# Mutating an antibody Fv against an MqsA family antitoxin

The target is an MqsA family antitoxin from a type II toxin-antitoxin system of Candidatus Accumulibacter, possibly just one domain of the protein. The site spans cysteine-containing loops, neighbouring strands and part of a helix.

Target sequence: MKCPICRHGETRPGAVTVPLECGGMTIVFREVPALVCENCGEAFHDEAVTASLLKQAEQAAAAGVEIDVRRFAVAA

Starting Fv: VH: EVQLVESGGGLVQPGGSLRLSCAASGFDFASSFIHWVRQAPGKGLEWVAYIKADRGVISYADSVKGRFTISADTSKNTAYLQMNSLRAEDTAVYYCARFQRPSGGLWAWSSGAGFAYWGQGTLVTVSS VL: DIQMTQSPSSLSASVGDRVTITCRASQSIDDYLAWYQQKPGKAPKLLIYSTSILQSGVPSRFSGSRSGTDFTLTISSLQPEDFATYYCQQNGYIPDTFGQGTKVEIK

Structures and effects on binding alike come from computational prediction, not from laboratory measurement. Binder residues are labelled VH or VL, and unlabelled residues belong to the target. Numbering runs sequentially along each chain, without an antibody numbering scheme.

## 1. VH S59G with VL Y32R/Y93V

Carrying VH S59G and VL Y32R/Y93V, the binder forms a weaker predicted interaction than the starting design. Glycine removes the hydrogen bond from VH Ser59 to His8. VL Arg32 still rests against Pro4, and VL Val93 only grazes Arg7, as the tyrosine did. The lost hydrogen bond is a plausible cause, despite a new one from VH Arg55 to the Glu38 backbone, but the three mutations cannot be separated. The starting design stays.

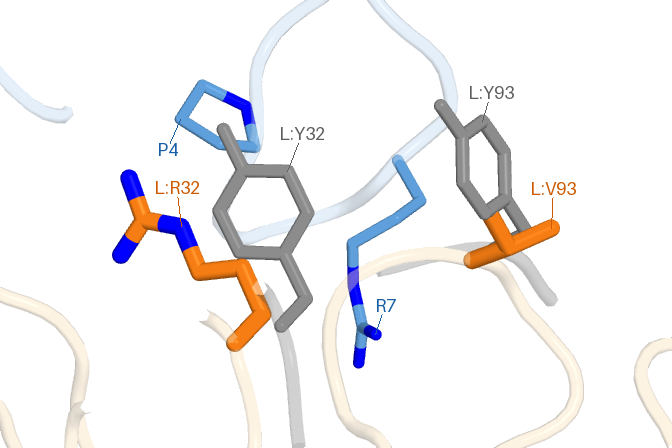
VL Y32R/Y93V beside Pro4 and Arg7, with old side chains gray, new ones orange and target residues blue. Dashes in these pictures mark polar contacts in a single prediction; the text counts only contacts that most of the models share.

## 2. VH R55L/W107F with VL D96S

In the VH R55L/W107F plus VL D96S mutant, predicted binding is far weaker than in the starting design. Originally, VH Arg55 lies against Cys40, VH Trp107 covers Leu20, Thr50 and Leu54, and VL Asp96 forms a salt bridge with Arg7. The mutant cannot be placed reliably, so its contacts are unknown. Losing the charge pair and shrinking the aromatic ring could both contribute. The mutations are dropped.

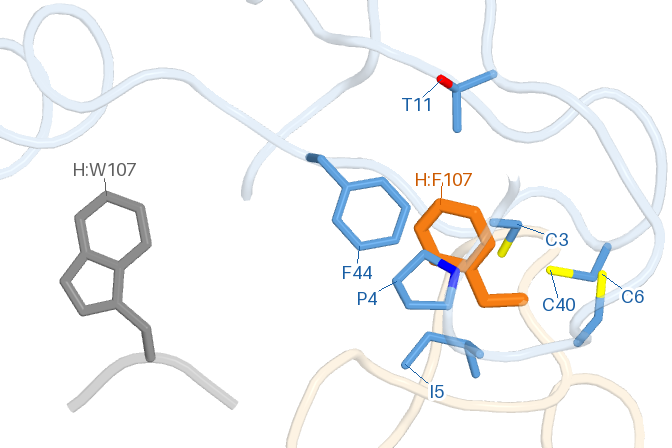
VH W107F, laid onto the earlier design's pose, with target residues including Pro4, Ile5, Cys6 and Phe44.

## 3. VH F33L

The VH F33L mutant is set against the starting design, and its predicted binding is inferior. VH Phe33, in CDR-H1, touches Ile5, Cys6, Cys40 and Glu42, bridging the two cysteine-containing loops. With leucine, the binding arrangement becomes uncertain. Since leucine is also hydrophobic, the broad, flat ring is probably what suits this surface. VH Phe33 is retained.

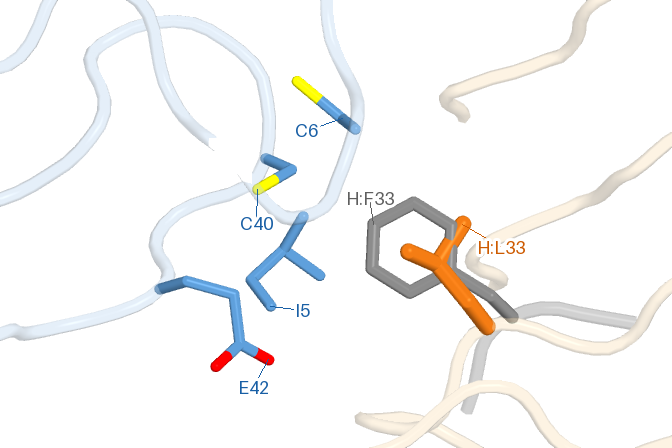
VH F33L with target Ile5, Cys6, Cys40 and Glu42.

## 4. VH Q100H/A108V/W109I

Carrying VH Q100H/A108V/W109I, the binder forms a stronger predicted interaction than the starting design. VH Val108 reaches Glu47, where alanine had no lasting contact. VH Trp109 only skimmed Phe44 and His45, whereas isoleucine settles against Leu35, Phe44, His45 and Asp46 and makes a backbone-to-backbone hydrogen bond with His45. VH position 100 has no stable contact in either form.

Neighbours in CDR-H3 shift too. VH Trp107 gains Ile5, Phe44 and a hydrogen bond to Glu42, while VH Arg101 releases Ile5, Glu42 and Ala43. The compact, branched side chains may let the loop lie closer along the target, though no single mutation can take the credit. All three carry forward in the best design so far.

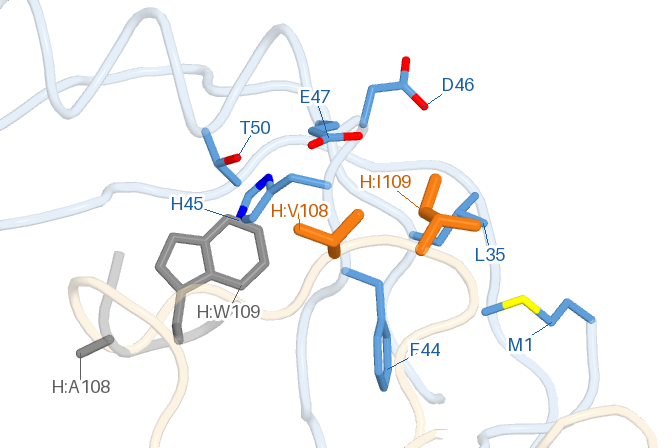
VH A108V/W109I, with the old binder laid onto the new pose, near target residues including Leu35, Phe44, His45 and Glu47.

## 5. VL D96N

In the VL D96N mutant, computed binding is far weaker than in the best design so far. Asparagine is nearly the size of aspartate but lacks the charge for the salt bridge with Arg7, and no dependable complex emerges. So large a loss from one small change suggests that this charge pair anchors the interface. VL Asp96 stays.

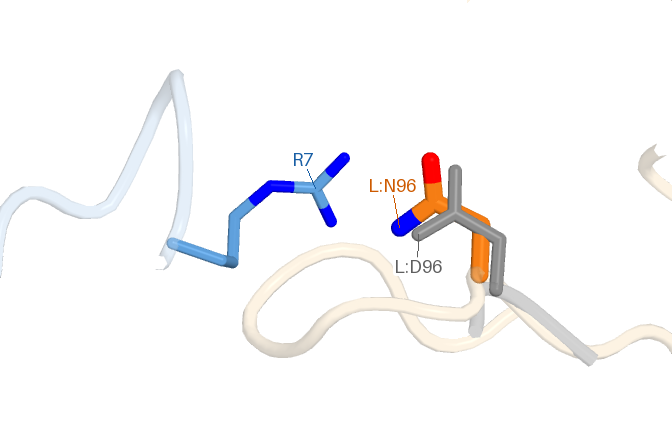
VL D96N, laid onto the earlier design's pose, with target Arg7.

## 6. VH F33K/A113F with VL G92Y

The VH F33K/A113F plus VL G92Y mutant is compared with the best design so far, and its predicted binding is far inferior. Lysine puts a charge where VH Phe33 covered Ile5, Cys6 and Cys40. Bulky rings replace VH Ala113, which brushed Ile5, and VL Gly92, whose backbone hydrogen-bonded to Lys2. Lost packing and crowding are both possible, but the mutant's placement is too uncertain to tell. None is kept.

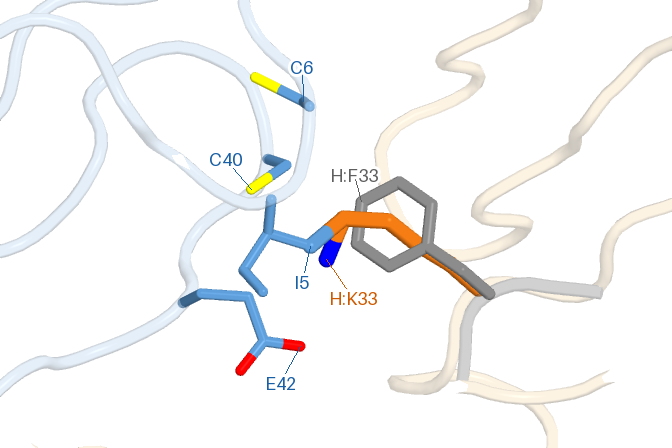
VH F33K with target Ile5, Cys6, Cys40 and Glu42.

## 7. VL I94W

Carrying VL I94W, the binder is predicted to hold the target more strongly than the best design so far. Isoleucine touched Arg7 and His8, while tryptophan concentrates on His8, whose ring may suit an aromatic partner. Farther away, VH Leu106 gains contact with Leu20, VH Trp107 with Glu42 and VH Val108 with Thr50, so some benefit may come from how the whole Fv sits. The mutation carries forward.

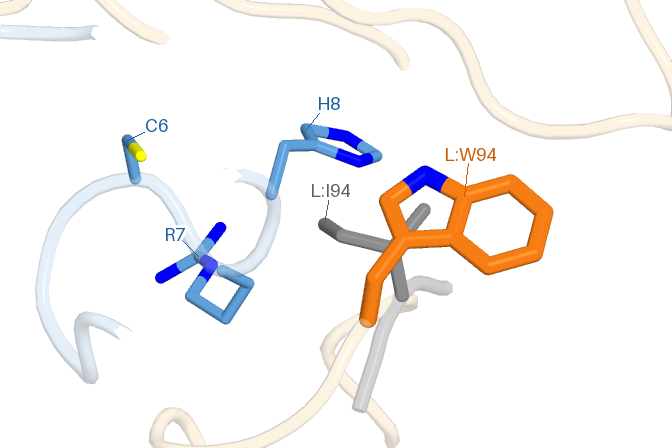
VL I94W with target Cys6, Arg7 and His8.

## 8. VH Y50F/L106I with VL D96L

In the VH Y50F/L106I plus VL D96L mutant, modelled binding is far weaker than in the best design so far. Phenylalanine lacks the hydroxyl with which VH Tyr50 can bond to the Cys6 backbone. Isoleucine reshapes VH position 106, which lay against Val18, Leu20, His45, Thr50 and Leu53. The new geometry is unresolved, but losing the Arg7 salt bridge could be enough to explain the result, judging by mutant 5. The set is discarded.

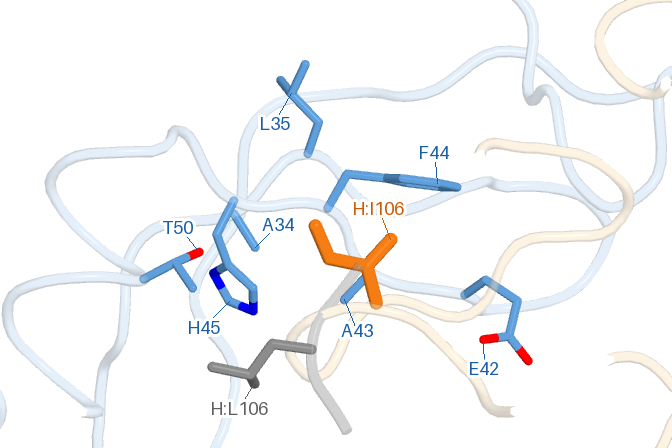
VH L106I, laid onto the earlier design's pose, with target residues including Phe44, His45 and Thr50.

## 9. VH Y50D

The VH Y50D mutant is set against the best design so far, and its predicted binding is about the same. Tyrosine's packing and hydrogen bond at Cys6 give way to a salt bridge with Arg7. VH Ser59 now touches His8 without hydrogen bonding, VH Phe33 loses Glu42, and the VL Asn91 backbone loses its bond to Arg7. The new charge pair seems only to offset these losses. VH Tyr50 stays.

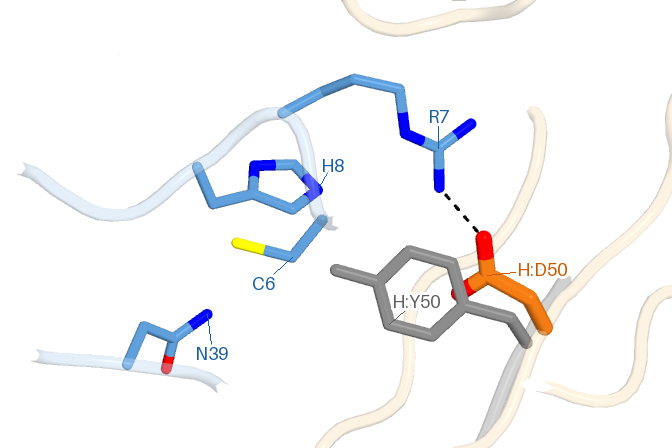
VH Y50D with target Cys6, Arg7, His8 and Asn39.

## 10. VH K52L

Carrying VH K52L, the binder forms a predicted interaction that roughly matches that of the best design so far. Lysine hydrogen-bonded to the Cys40 backbone. Leucine leans on Cys40 instead, while VH Arg55 takes over the hydrogen bond and touches Gly41. This handover may explain the tolerance, although the CDR-H3 contacts gained in mutant 7 disappear. The mutation is not adopted.

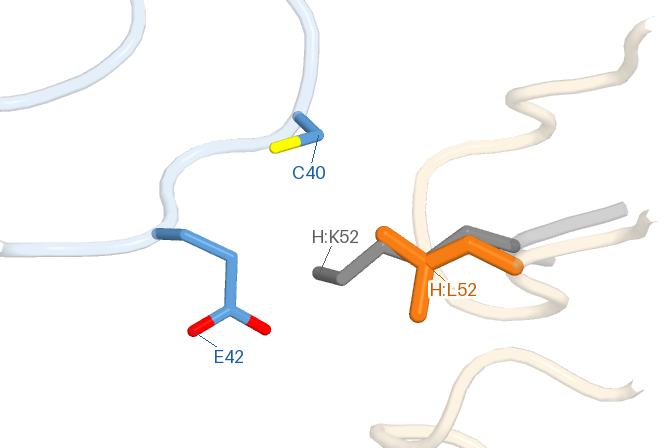
VH K52L with target Cys40 and Glu42.

## 11. VH R55S/F99K/W107V

In the VH R55S/F99K/W107V mutant, binding is expected to be far weaker than in the best design so far. Serine lacks the reach of VH Arg55 toward Glu38 and Cys40, and lysine brings a charge where VH Phe99 met Ile5. Valine offers neither the surface of VH Trp107 against Ile5 and Phe44 nor its side-chain hydrogen bond to Glu42. Without a trustworthy structure, any of these could be responsible. All are dropped.

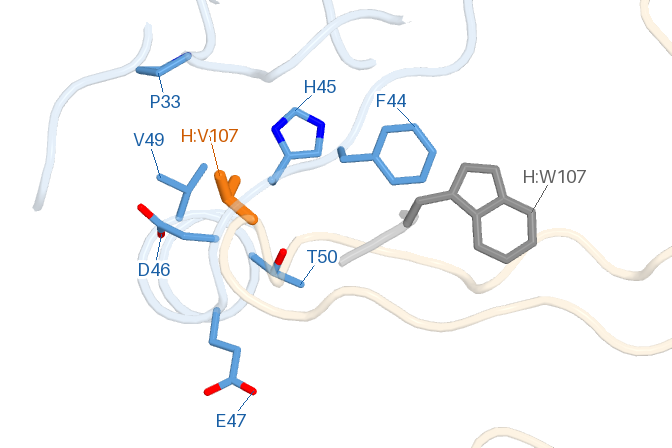
VH W107V, laid onto the earlier design's pose, with target residues including Phe44, His45, Asp46 and Glu47.

## 12. VL Y93E

The VL Y93E mutant is compared with the best design so far, and its computed binding is inferior. Tyrosine only brushed Arg7, whereas glutamate forms a salt bridge with Lys2, and VL Trp94 adds a hydrogen bond to His8. However, CDR-H3 loses packing at Leu20, Glu42 and Thr50. Mutant 10 tolerates those same losses, so the contacts do not fully explain the decline. A new salt bridge evidently guarantees no gain, and VL Tyr93 stays.

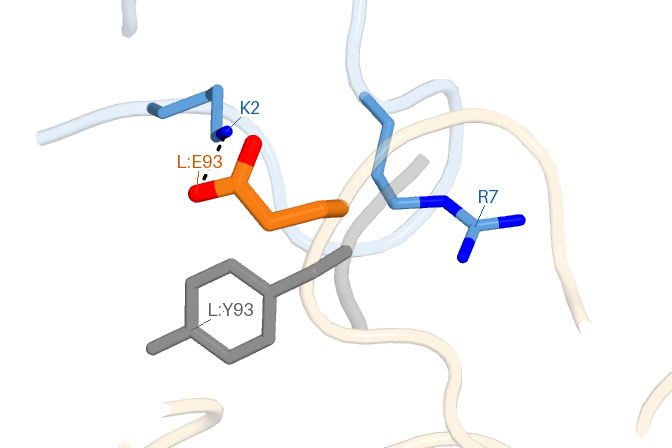
VL Y93E with target Lys2 and Arg7.

## 13. VH H35S

Carrying VH H35S, the binder forms a weaker predicted interaction than the best design so far. Histidine makes only glancing contact with Arg7, and serine has no persistent contact. That difference explains little; histidine may instead support the surrounding binder side chains. It is retained.

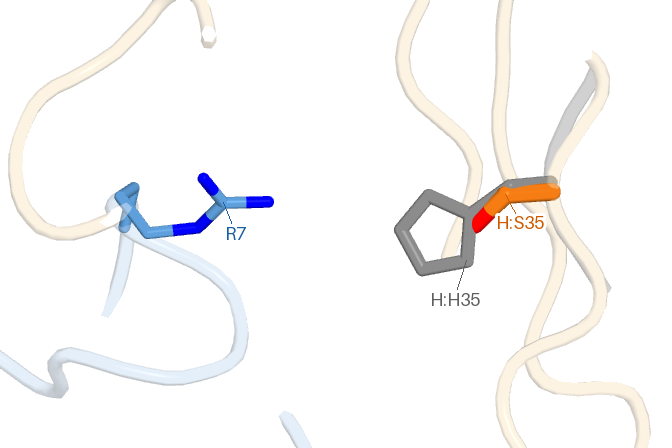
VH H35S with target Arg7.

## 14. VH S103P

In the VH S103P mutant, predicted binding is stronger than in the best design so far. Serine had no stable target contact, and proline merely grazes Leu54. VH Leu106 also loses Leu20, and VH Trp107 loses its packing with Glu42 while keeping the hydrogen bond. Contacts therefore do not account for the gain. Proline restricts the backbone and may hold CDR-H3 in a shape suited to the target. The mutation carries forward.

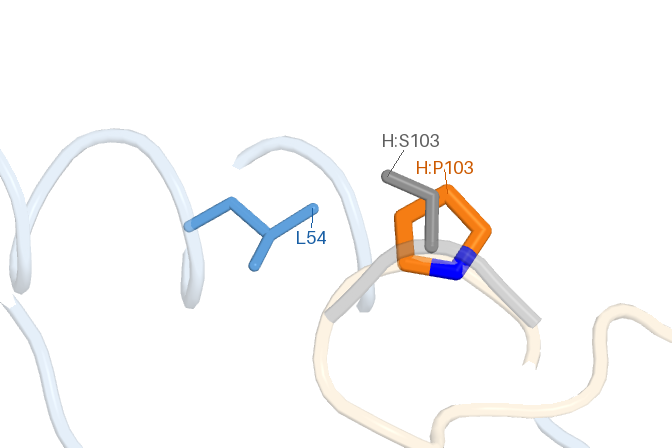
VH S103P with target Leu54.

## 15. VH W107T

The VH W107T mutant is set against the best design so far, and its modelled binding is far inferior. Threonine keeps Phe44 and the backbone hydrogen bond with His45, but loses Ile5 and the hydrogen bond to Glu42. VH Ile109 leaves Leu35 and His45 for Pro4 and Thr11, and a restored salt bridge from VH Arg101 to Glu42 does not compensate. The indole appears both to fill this surface and to keep the loop aligned. VH Trp107 stays.

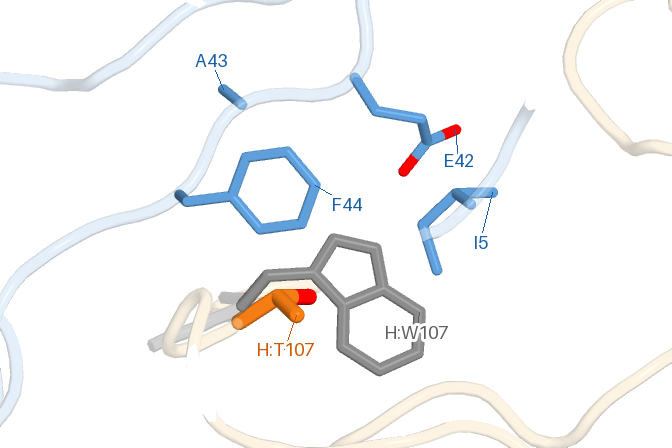
VH W107T with target Ile5, Glu42, Ala43 and Phe44.

## 16. VH R55V/F99E with VL G92E

Carrying VH R55V/F99E and VL G92E, the binder forms a far weaker predicted interaction than the best design so far. VH Val55 preserves the Cys40 contact, but VH Glu99 loses Ile5. VL Glu92 still grazes Arg7, though no longer Cys3 or Pro4. Elsewhere, VH Tyr50 gains His8, VH Lys52 gains Glu42, and VH Leu106 loses His45. Replacing a ring with a carboxylate beside hydrophobic Ile5 is a likely cost, though it is not isolated here. The set is discarded.

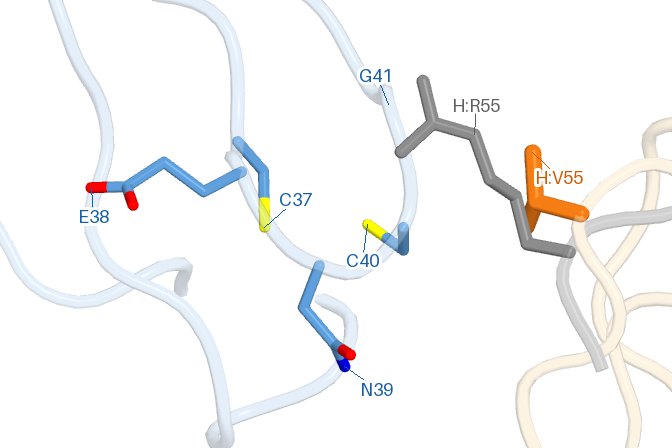
VH R55V with target Cys37, Glu38, Asn39, Cys40 and Gly41.

## 17. VH H35Q/F99E/A113L

In the VH H35Q/F99E/A113L mutant, computed binding is weaker than in the best design so far. VH Gln35 loses the light touch on Arg7, and VH Glu99 again gives up Ile5, but VH Leu113 now presses against Ile5 where alanine hardly reached. VH Lys52 gains a salt bridge with Glu42, VH Arg55 bonds to the Glu38 backbone, and VH Leu106 loses His45. Renewed cover for Ile5 might make this loss milder than in mutant 16, although the other mutations differ too. None is kept.

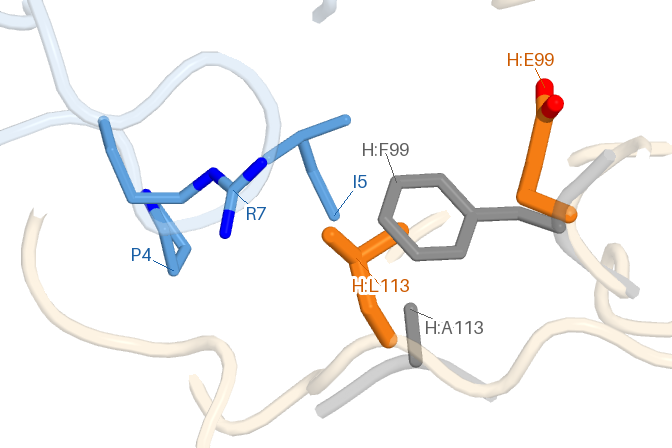
VH F99E/A113L with target Pro4, Ile5 and Arg7.

## The resulting design

The best design overall is mutant 14, which carries VH Q100H/S103P/A108V/W109I and VL I94W. Its predicted binding is far better than that of the starting design, and its interface is modelled with confidence.

Final Fv: VH: EVQLVESGGGLVQPGGSLRLSCAASGFDFASSFIHWVRQAPGKGLEWVAYIKADRGVISYADSVKGRFTISADTSKNTAYLQMNSLRAEDTAVYYCARFHRPPGGLWVISSGAGFAYWGQGTLVTVSS VL: DIQMTQSPSSLSASVGDRVTITCRASQSIDDYLAWYQQKPGKAPKLLIYSTSILQSGVPSRFSGSRSGTDFTLTISSLQPEDFATYYCQQNGYWPDTFGQGTKVEIK

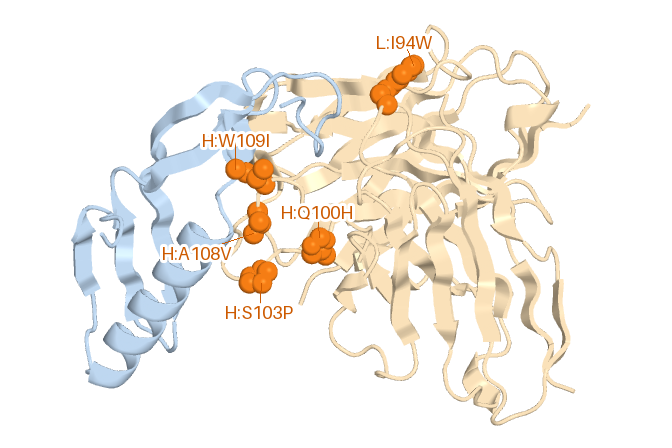
The whole final complex, with the target pale blue, the binder pale orange and side chains that differ from the start as orange spheres.

## What this target wants from a binder

The predictions favor a negative charge at VL position 96 facing Arg7, and aromatic side chains around Ile5. Single mutations support VL Asp96, VH Phe33 across the cysteine loops, and VH Trp107 against Ile5, Glu42 and Phe44. Support for VH Phe99 comes only from combined mutations. Beside His8, tryptophan is favored over isoleucine at VL position 94.

In CDR-H3, the predictions favor a hydrophobic stretch, VH Leu106 through VH Ile109, that pairs its backbone with His45 and covers the neighbouring strand and helix surfaces. VH Pro103 and VH His35 are preferred over serine despite little direct contact, perhaps because they shape the binder.

CDR-H2 tolerates VH Y50D or VH K52L, each of which trades old contacts for new ones. The changes to avoid are neutralizing VL Asp96, shrinking VH Phe33 or VH Trp107 to a non-aromatic residue and, less certainly, placing charges against Ile5. Extra salt bridges from VH position 50 or VL position 93 bring no predicted gain.